# Exploring a minibinder for a DUF2442 protein

The target was a DUF2442 domain-containing protein from Microvirgula.

Target sequence: MRIQFRLFQSQSTGTPPMTAKLTKVLPLTGKRLIVGFADGVSATVWLDRIDGPHDERFAALVDTALFRAARVDNDRVVWPNGASLAGELLYAQATRRPHTGS

Starting binder sequence: PRLSEENLEALDRMLPMFSRREPIRALKSMYREEVIARHGEEAVDEETLDRVARQLYRNGKAEIRRRRQ

Folding the sequences together gives this model.
Amino acid sequence: MRIQFRLFQSQSTGTPPMTAKLTKVLPLTGKRLIVGFADGVSATVWLDRIDGPHDERFAALVDTALFRAARVDNDRVVWPNGASLAGELLYAQATRRPHTGS
Amino acid sequence: PRLSEENLEALDRMLPMFSRREPIRALKSMYREEVIARHGEEAVDEETLDRVARQLYRNGKAEIRRRRQ
């Protein structure tokens, strides 16, 4: 067992411990996004519950047509008006323990 | 239980992008909000939500298939 732990692939150089590239986004009714990542992680995120910027671009996403135009671009969710969310932020929310005291 | 046209369209868009787990989770979340809005949080029963979400998924997939024929 000891040698096996020394050779365990998780200790390989060049492998970051928490890499996750955003690969999918699907805007849904109720200001929800389903996001998917290259490592198979996926989650539903509510736009009004994200700890993100509360600027004019983000406020404009109440417009359903604009909200539905969400796309993935370079590890971010982007909207045509310039609003964006970092994949890193979304991944952190997707991998956080979902509840305590349910 | 039946999906609204809007939710049926959403399901149709989810099917090619995600495994069945994600559409079922999304439908469960939607139904939970409807139960809370109509009957309050105390009416929420997780086993019932799971059962209804799976039924909505099965019925929605069948309806999408019928419309494509």
């Amino acid at each position: 067992m000891r040698i096996q732990f020394r050779l365990f692939q998780s200790q390989s150089t060049g492998t970051p411990p928490m890499t996750a590239k955003l690969t999918k986004v699907l805007p849904l009714t109720g200001k929800r996004l389903i996001v998917g990542f290259a490592d198979g992680v996926s989650a539903t995120v509510w736009l009004d519950r994200i700890d993100g910027p509360h600027d004019e671009r983000f406020a404009a996403l109440v417009d359903t047509a604009l909200f539905r135009a969400a796309r993935v671009d370079n590890d971010r969710v982007v909207w045509p008006n310039g609003a964006s969310l970092a994949g890193e932020l979304l991944y952190a929310q997707a991998t956080r323990r979902p509840h305590t005291g349910s | 239980p039946r999906l609204s046209e809007e939710n049926l369209e959403a399901l149709d868009r989810m099917l090619p992008m995600f495994s069945r787990r994600e559409p079922i989770r999304a439908l469960k979340s939607m139904y939970r909000e409807e139960v809370i809005a109509r009957h309050g949080e105390e009416a929420v029963d997780e086993e019932t939500l799971d059962r209804v979400a799976r039924q909505l998924y099965r019925n929605g997939k069948a309806e999408i298939r019928r419309r494509r024929q």

All structures and binding effects described here were predicted by computer, and none was measured.

## 1. Position 6

Mutating the binder from E to R at position 6 was predicted to leave binding about the same. Neither the starting design nor this mutant could be placed reliably on the target, so there were no contacts by which to judge this charge reversal in the first helix. The starting design remained the parent sequence.

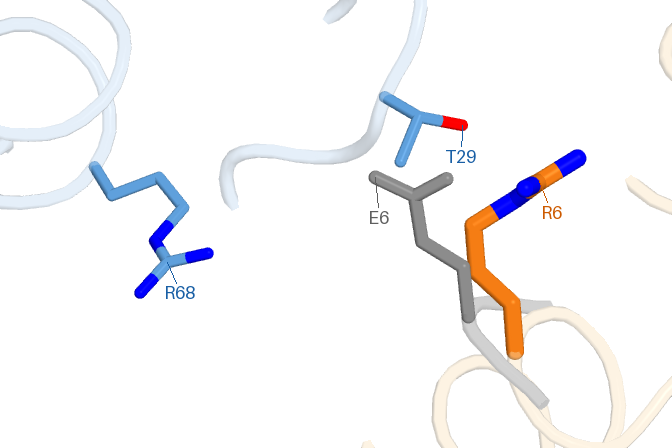
E to R at binder position 6, with the old side chain in gray, the new one in orange, and target T29 and R68 in blue. Dashes in these pictures mark polar contacts in a single prediction; some don't hold up in repeat predictions, and the text doesn't count them.

## 2. Positions 45 and 54

Together, D to I at position 45 and R to E at position 54 were predicted to boost binding, and both entered the parent sequence. The binder now took up a defined position on the target. Yet neither I45, in a loop, nor E54, in the third helix, touched the target consistently, so their contacts did not explain the gain.

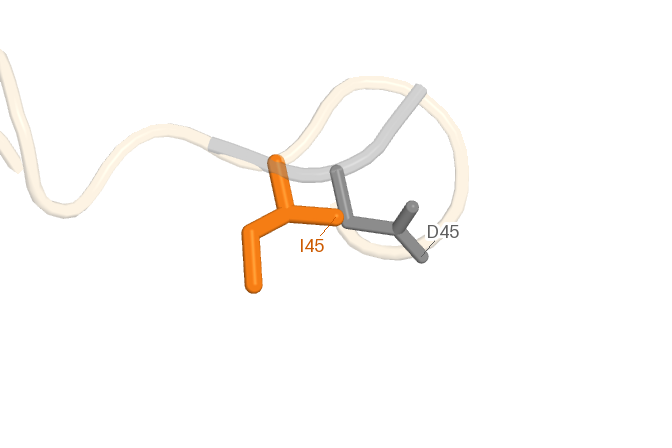
D to I at binder position 45, with no target residue near enough to show.

## 3. Position 25

R to P at position 25 was predicted to boost binding greatly and was carried forward. In the second helix, the arginine had grazed target S42, A43 and T44, while the proline only brushed S42.

The binder also shifted. Its N7 gained a hydrogen bond to target R32, A10 settled against target L28, and E22 formed a salt bridge with target K24. In exchange, binder E6 and M14 lost their packing, and M17 lost a backbone hydrogen bond. The benefit probably came from this repositioning, since the proline itself offered little contact.

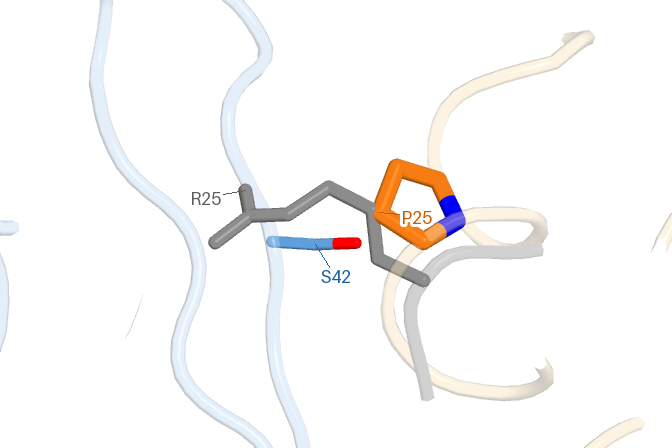
R to P at binder position 25 beside target S42, with the old binder laid onto the new pose.

## 4. Position 48

T to S at position 48 was predicted to diminish binding, so threonine stayed. Neither residue made lasting contact with the target from this spot in the third helix. Binder F18 lost its packing against target S42, but how removing a methyl group elsewhere would cause that was unclear.

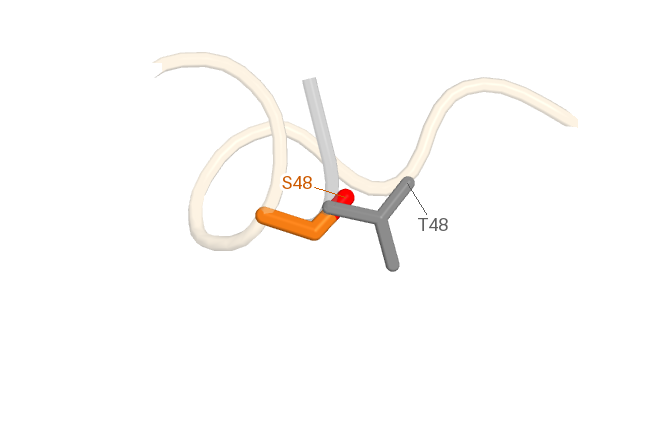
T to S at binder position 48, with no target residue within drawing range.

## 5. Position 26

The mutant with A to I at position 26 was predicted to diminish binding sharply and was dropped. In the second helix, the alanine had rested against target A43 and made backbone hydrogen bonds with target S42 and T44. Isoleucine packed against target I34 and S42 but lost those bonds, and binder E22, S29 and M30 lost contacts too. Its branched side chain probably held the helix too far from the target strand.

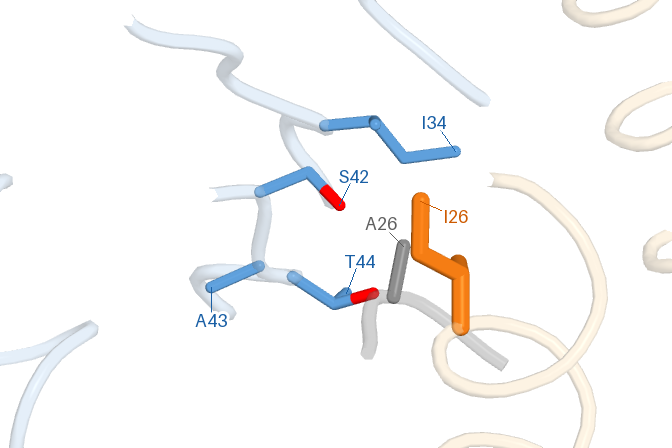
A to I at binder position 26 among target I34, S42, A43 and T44.

## 6. Positions 26 and 28

Pairing A to M at position 26 with K to D at position 28 was predicted to diminish binding severely, and neither was kept. The mutant had no reliable placement. Binder K28 had made no consistent target contact, whereas A26 had lain close against the strand. Crowding by methionine was thus plausible, though the charge reversal could also have contributed.

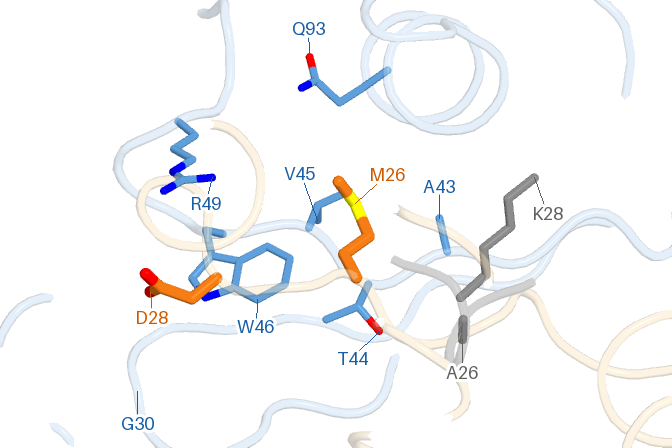
A to M at binder position 26 and K to D at position 28, laid onto the parent's pose near target A43, T44, W46 and R49.

## 7. Positions 10 and 46

A to M at position 10, combined with E to Q at position 46, was predicted to diminish binding greatly. Both were discarded. Binder A10 had nestled against target L28, while E46, in the third helix, had only skimmed target P98. No dependable complex emerged for the mutant. Methionine may have been too long for the space beside L28, but neither mutation was tried alone.

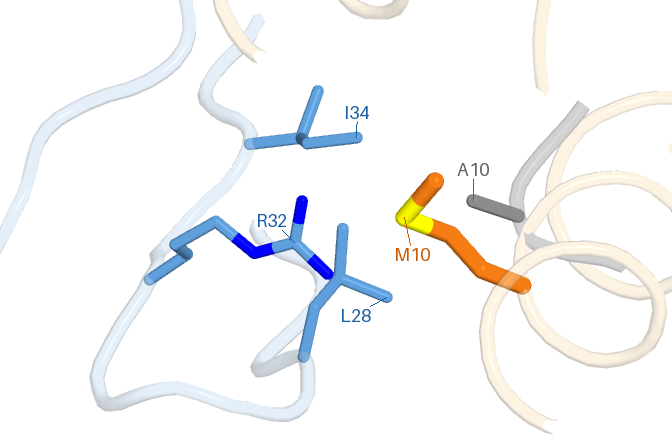
A to M at binder position 10 near target L28, R32 and I34.

## 8. Positions 23 and 30

Two mutations in the second helix, P to A at position 23 and M to Y at position 30, were predicted to diminish binding and were not retained. Position 23 lost a faint contact with target S42. Binder M30 had packed against target I34 and T44, whereas tyrosine only grazed target R32 and T44, suggesting that a rigid ring fitted less well than a flexible chain.

Elsewhere, binder R13 and M17 gained hydrogen bonds, R13 approached the like-charged target R68, and contacts with target G40 and S42 were lost. No single cause could be isolated.

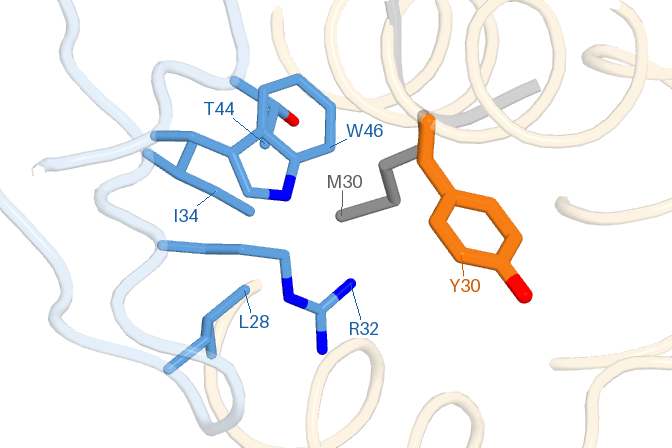
M to Y at binder position 30 with target L28, R32, I34, T44 and W46.

## 9. Position 29

S to Q at position 29 was predicted to diminish binding steeply, leaving the parent sequence unchanged. From the second helix, serine had made a hydrogen bond to the backbone of target T44. The mutant could not be positioned with confidence. Glutamine can also form hydrogen bonds, but it was probably too long for so close an approach.

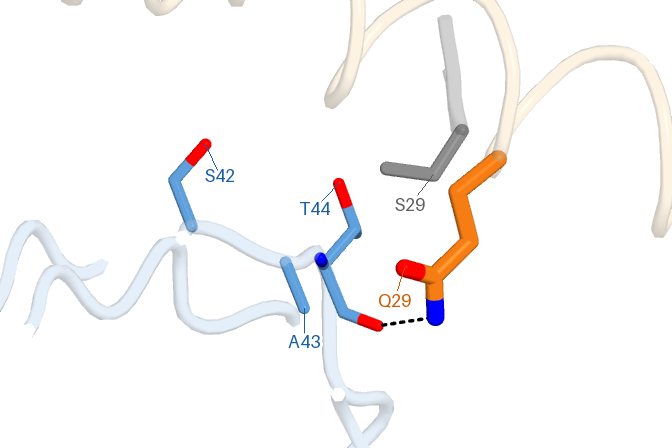
S to Q at binder position 29 alongside target S42, A43 and T44.

## 10. Positions 17 and 23

M to R at position 17, combined with P to S at position 23, was predicted to boost binding, and this mutant became the parent sequence. In the loop after the first helix, M17 had only brushed target K24, V25 and L26. R17 made a backbone hydrogen bond with K24 and another hydrogen bond to the backbone of V25. Binder S23 gave up proline's light touch on target S42, and M14 regained its packing against target L26.

As in mutant 8, binder R13 bonded to the backbone of target P27 and neared target R68, while some contacts with target G40 and S42 disappeared. Those shared changes accompanied opposite outcomes, making the V25 bond and the M14 packing likelier explanations, although the two mutations were not separated.

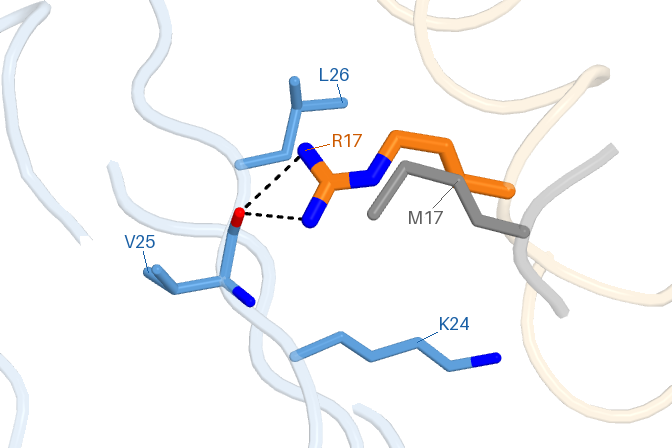
M to R at binder position 17 beside target K24, V25 and L26.

## 11. Positions 6 and 13

Together, E to Y at position 6 and R to H at position 13 were predicted to diminish binding greatly, and both were dropped. Binder E6 had formed a hydrogen bond with target T29 and a salt bridge with target R32. Tyrosine packed against R32 and made a backbone hydrogen bond there, but could not pair with its charge. Binder H13 lay against target L26 and L28 without arginine's bond to target P27, and A10 lost its packing on L28. The new contacts apparently could not replace the old ones.

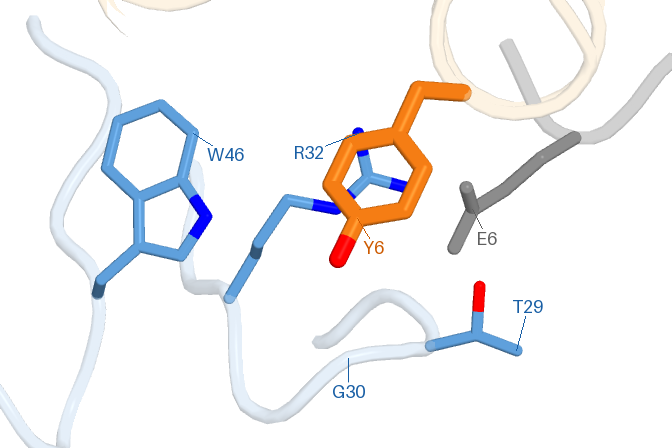
E to Y at binder position 6 with target T29, G30, R32 and W46.

## 12. Positions 6 and 14

The mutant carrying E to A at position 6 and M to F at position 14 was predicted to diminish binding sharply and was set aside. Alanine scarcely reached target T29 and R32, losing the hydrogen bond and salt bridge. In the first helix, F14 covered target L26 and I34 as methionine had, though binder M30 lost its packing against target T44. Like mutant 11, this suggested a role for glutamate's charge without isolating it.

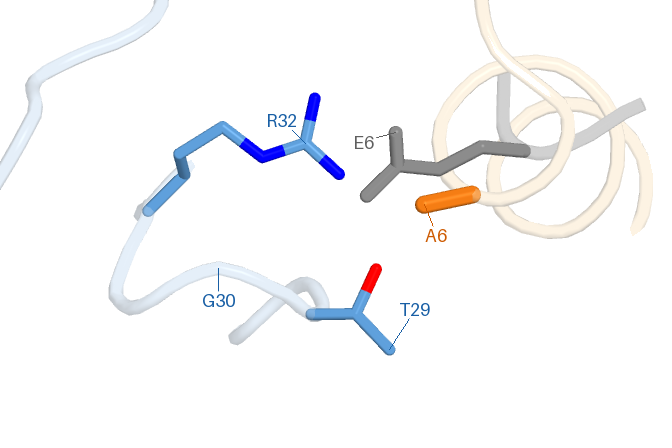
E to A at binder position 6 near target T29, G30 and R32.

## 13. Positions 18 and 33

F to Q at position 18, along with E to W at position 33, was predicted to diminish binding severely. Neither was kept. From its loop, binder F18 had packed against target K24, L26 and I34. E33, in the second helix, had lain against target W46 and formed a salt bridge with target R49. The mutant found no reliable placement, perhaps because it gave up both a hydrophobic anchor and a charge pair.

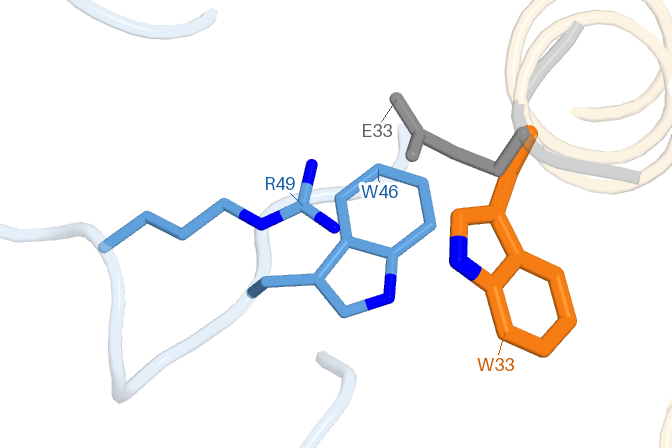
E to W at binder position 33, laid onto the parent's pose beside target W46 and R49.

## 14. Position 26

A to Q at position 26 was predicted to diminish binding greatly, so alanine stayed. It had fitted against target I34 and A43, with a backbone hydrogen bond to target T44. The mutant sat differently, and its glutamine made no lasting contact. Larger residues had now fared poorly here whether polar or hydrophobic, pointing to size as the constraint.

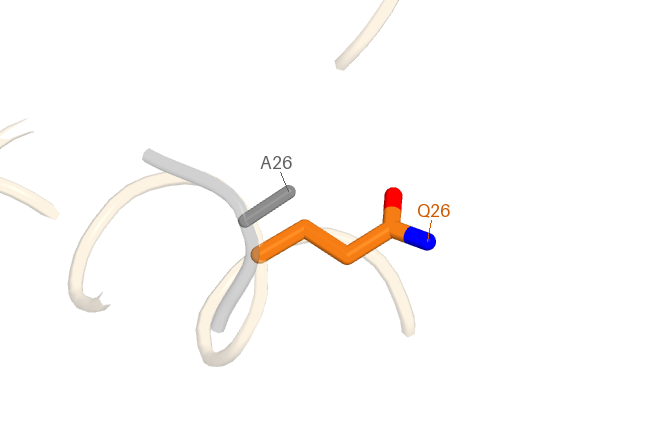
A to Q at binder position 26, with the old binder laid onto the new pose and no target residue close enough to show.

## 15. Positions 17 and 33

Combining R to L at position 17 with E to Q at position 33 was predicted to diminish binding steeply, and the parent sequence stood. The binder adopted another placement, in which neither new residue engaged the target consistently. Leucine's side chain could not make arginine's hydrogen bond to target V25, and glutamine lacked the charge to pair with target R49. Either loss could have mattered.

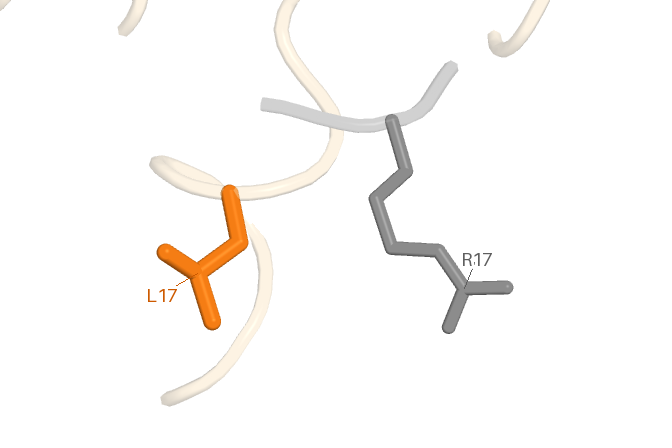
R to L at binder position 17, with the old binder laid onto the new pose and no target residue in drawing range.

## 16. Positions 13 and 29

R to I at position 13 and S to Y at position 29 were jointly predicted to diminish binding sharply and were discarded. Binder R13 had packed against target L26 and bonded to the backbone of target P27, while S29 had rested against target W46. The mutant gave no trustworthy complex. Isoleucine's lack of a side-chain hydrogen bond donor was one possible cause, and crowding at position 29, as suspected with glutamine, was another.

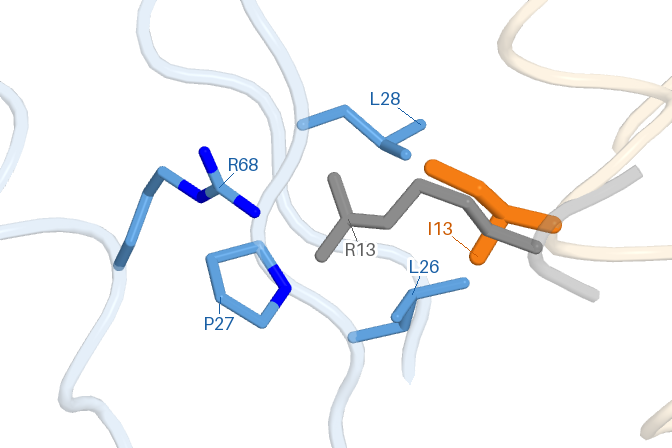
R to I at binder position 13, laid onto the parent's pose with target L26, P27, L28 and R68.

## 17. Position 22

E to K at position 22 was predicted to diminish binding greatly and was not carried forward. In the second helix, E22 had made a salt bridge with target K24, plus packing and a backbone hydrogen bond with target S42. The mutant's placement was uncertain. Reversing the charge probably turned attraction to K24 into repulsion.

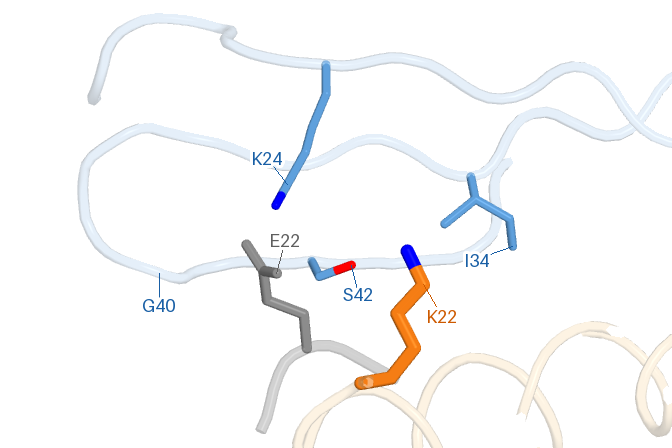
E to K at binder position 22, laid onto the parent's pose near target K24, I34, G40 and S42.

## 18. Position 25

P to R at position 25 was predicted to boost binding and was kept. Where proline had only skimmed target S42, arginine packed against it and hydrogen-bonded to its backbone. Binder S29 gained packing against target T44 and a hydrogen bond to its backbone. Binder R13 no longer sat near the like-charged target R68, though M14 lost its packing on target L26.

This reversed the mutation in mutant 3, yet both steps were favored. The intervening mutations at positions 17 and 23 may have seated the binder so that arginine could engage a strand it had once only grazed.

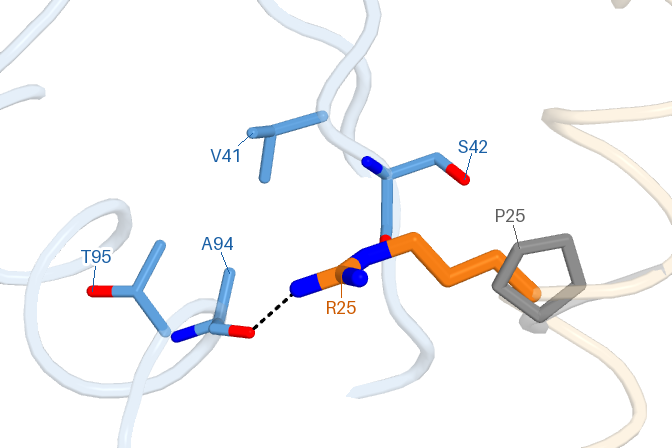
P to R at binder position 25 with target V41, S42, A94 and T95.

## The resulting design

Mutant 18 was the best overall: PRLSEENLEALDRMLPRFSRRESIRALKSMYREEVIARHGEEAVIEETLDRVAEQLYRNGKAEIRRRRQ

It retained M to R at position 17, P to S at position 23, D to I at position 45 and R to E at position 54. Together these were predicted to boost binding greatly over the start, with a confidently modelled interface.

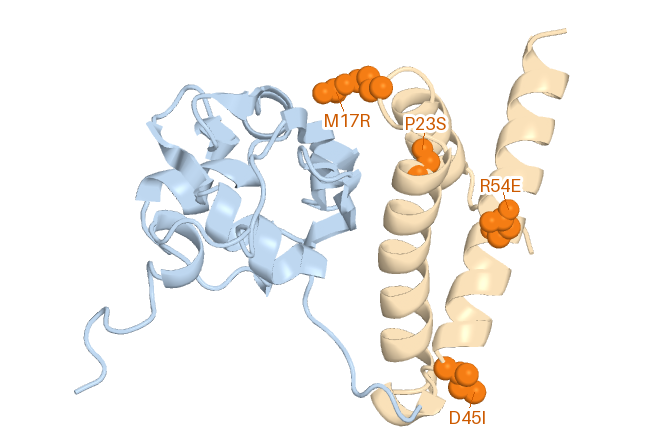
The whole final complex, with the target in pale blue, the binder in pale orange, and side chains that differ from the start as orange spheres.

## What this target wants

The predictions favored hydrophobic packing across the target's strands. Binder A10 met target L28, while M14, F18, A26 and M30 gathered around target I34. Hydrogen bonds to the target's backbone accompanied that packing: binder R13 to P27, R17 to V25, R25 to S42 and S29 to T44. Acidic side chains matched the target's basic ones, with binder E6 facing R32, E22 facing K24 and E33 facing R49. Binder N7 added a hydrogen bond to target R32.

The clearest predicted preferences at the interface, from single mutations, were for small residues at binder positions 26 and 29 and against a positive charge at 22. Paired mutations argued more tentatively against bulk at 10, an aromatic ring at 30, a polar residue at 18, and losing the glutamates at 6 and 33 or the arginines at 13 and 17. At position 25, arginine was favored only once R17 and S23 were present, so a preference found in one parent sequence was worth checking again in another.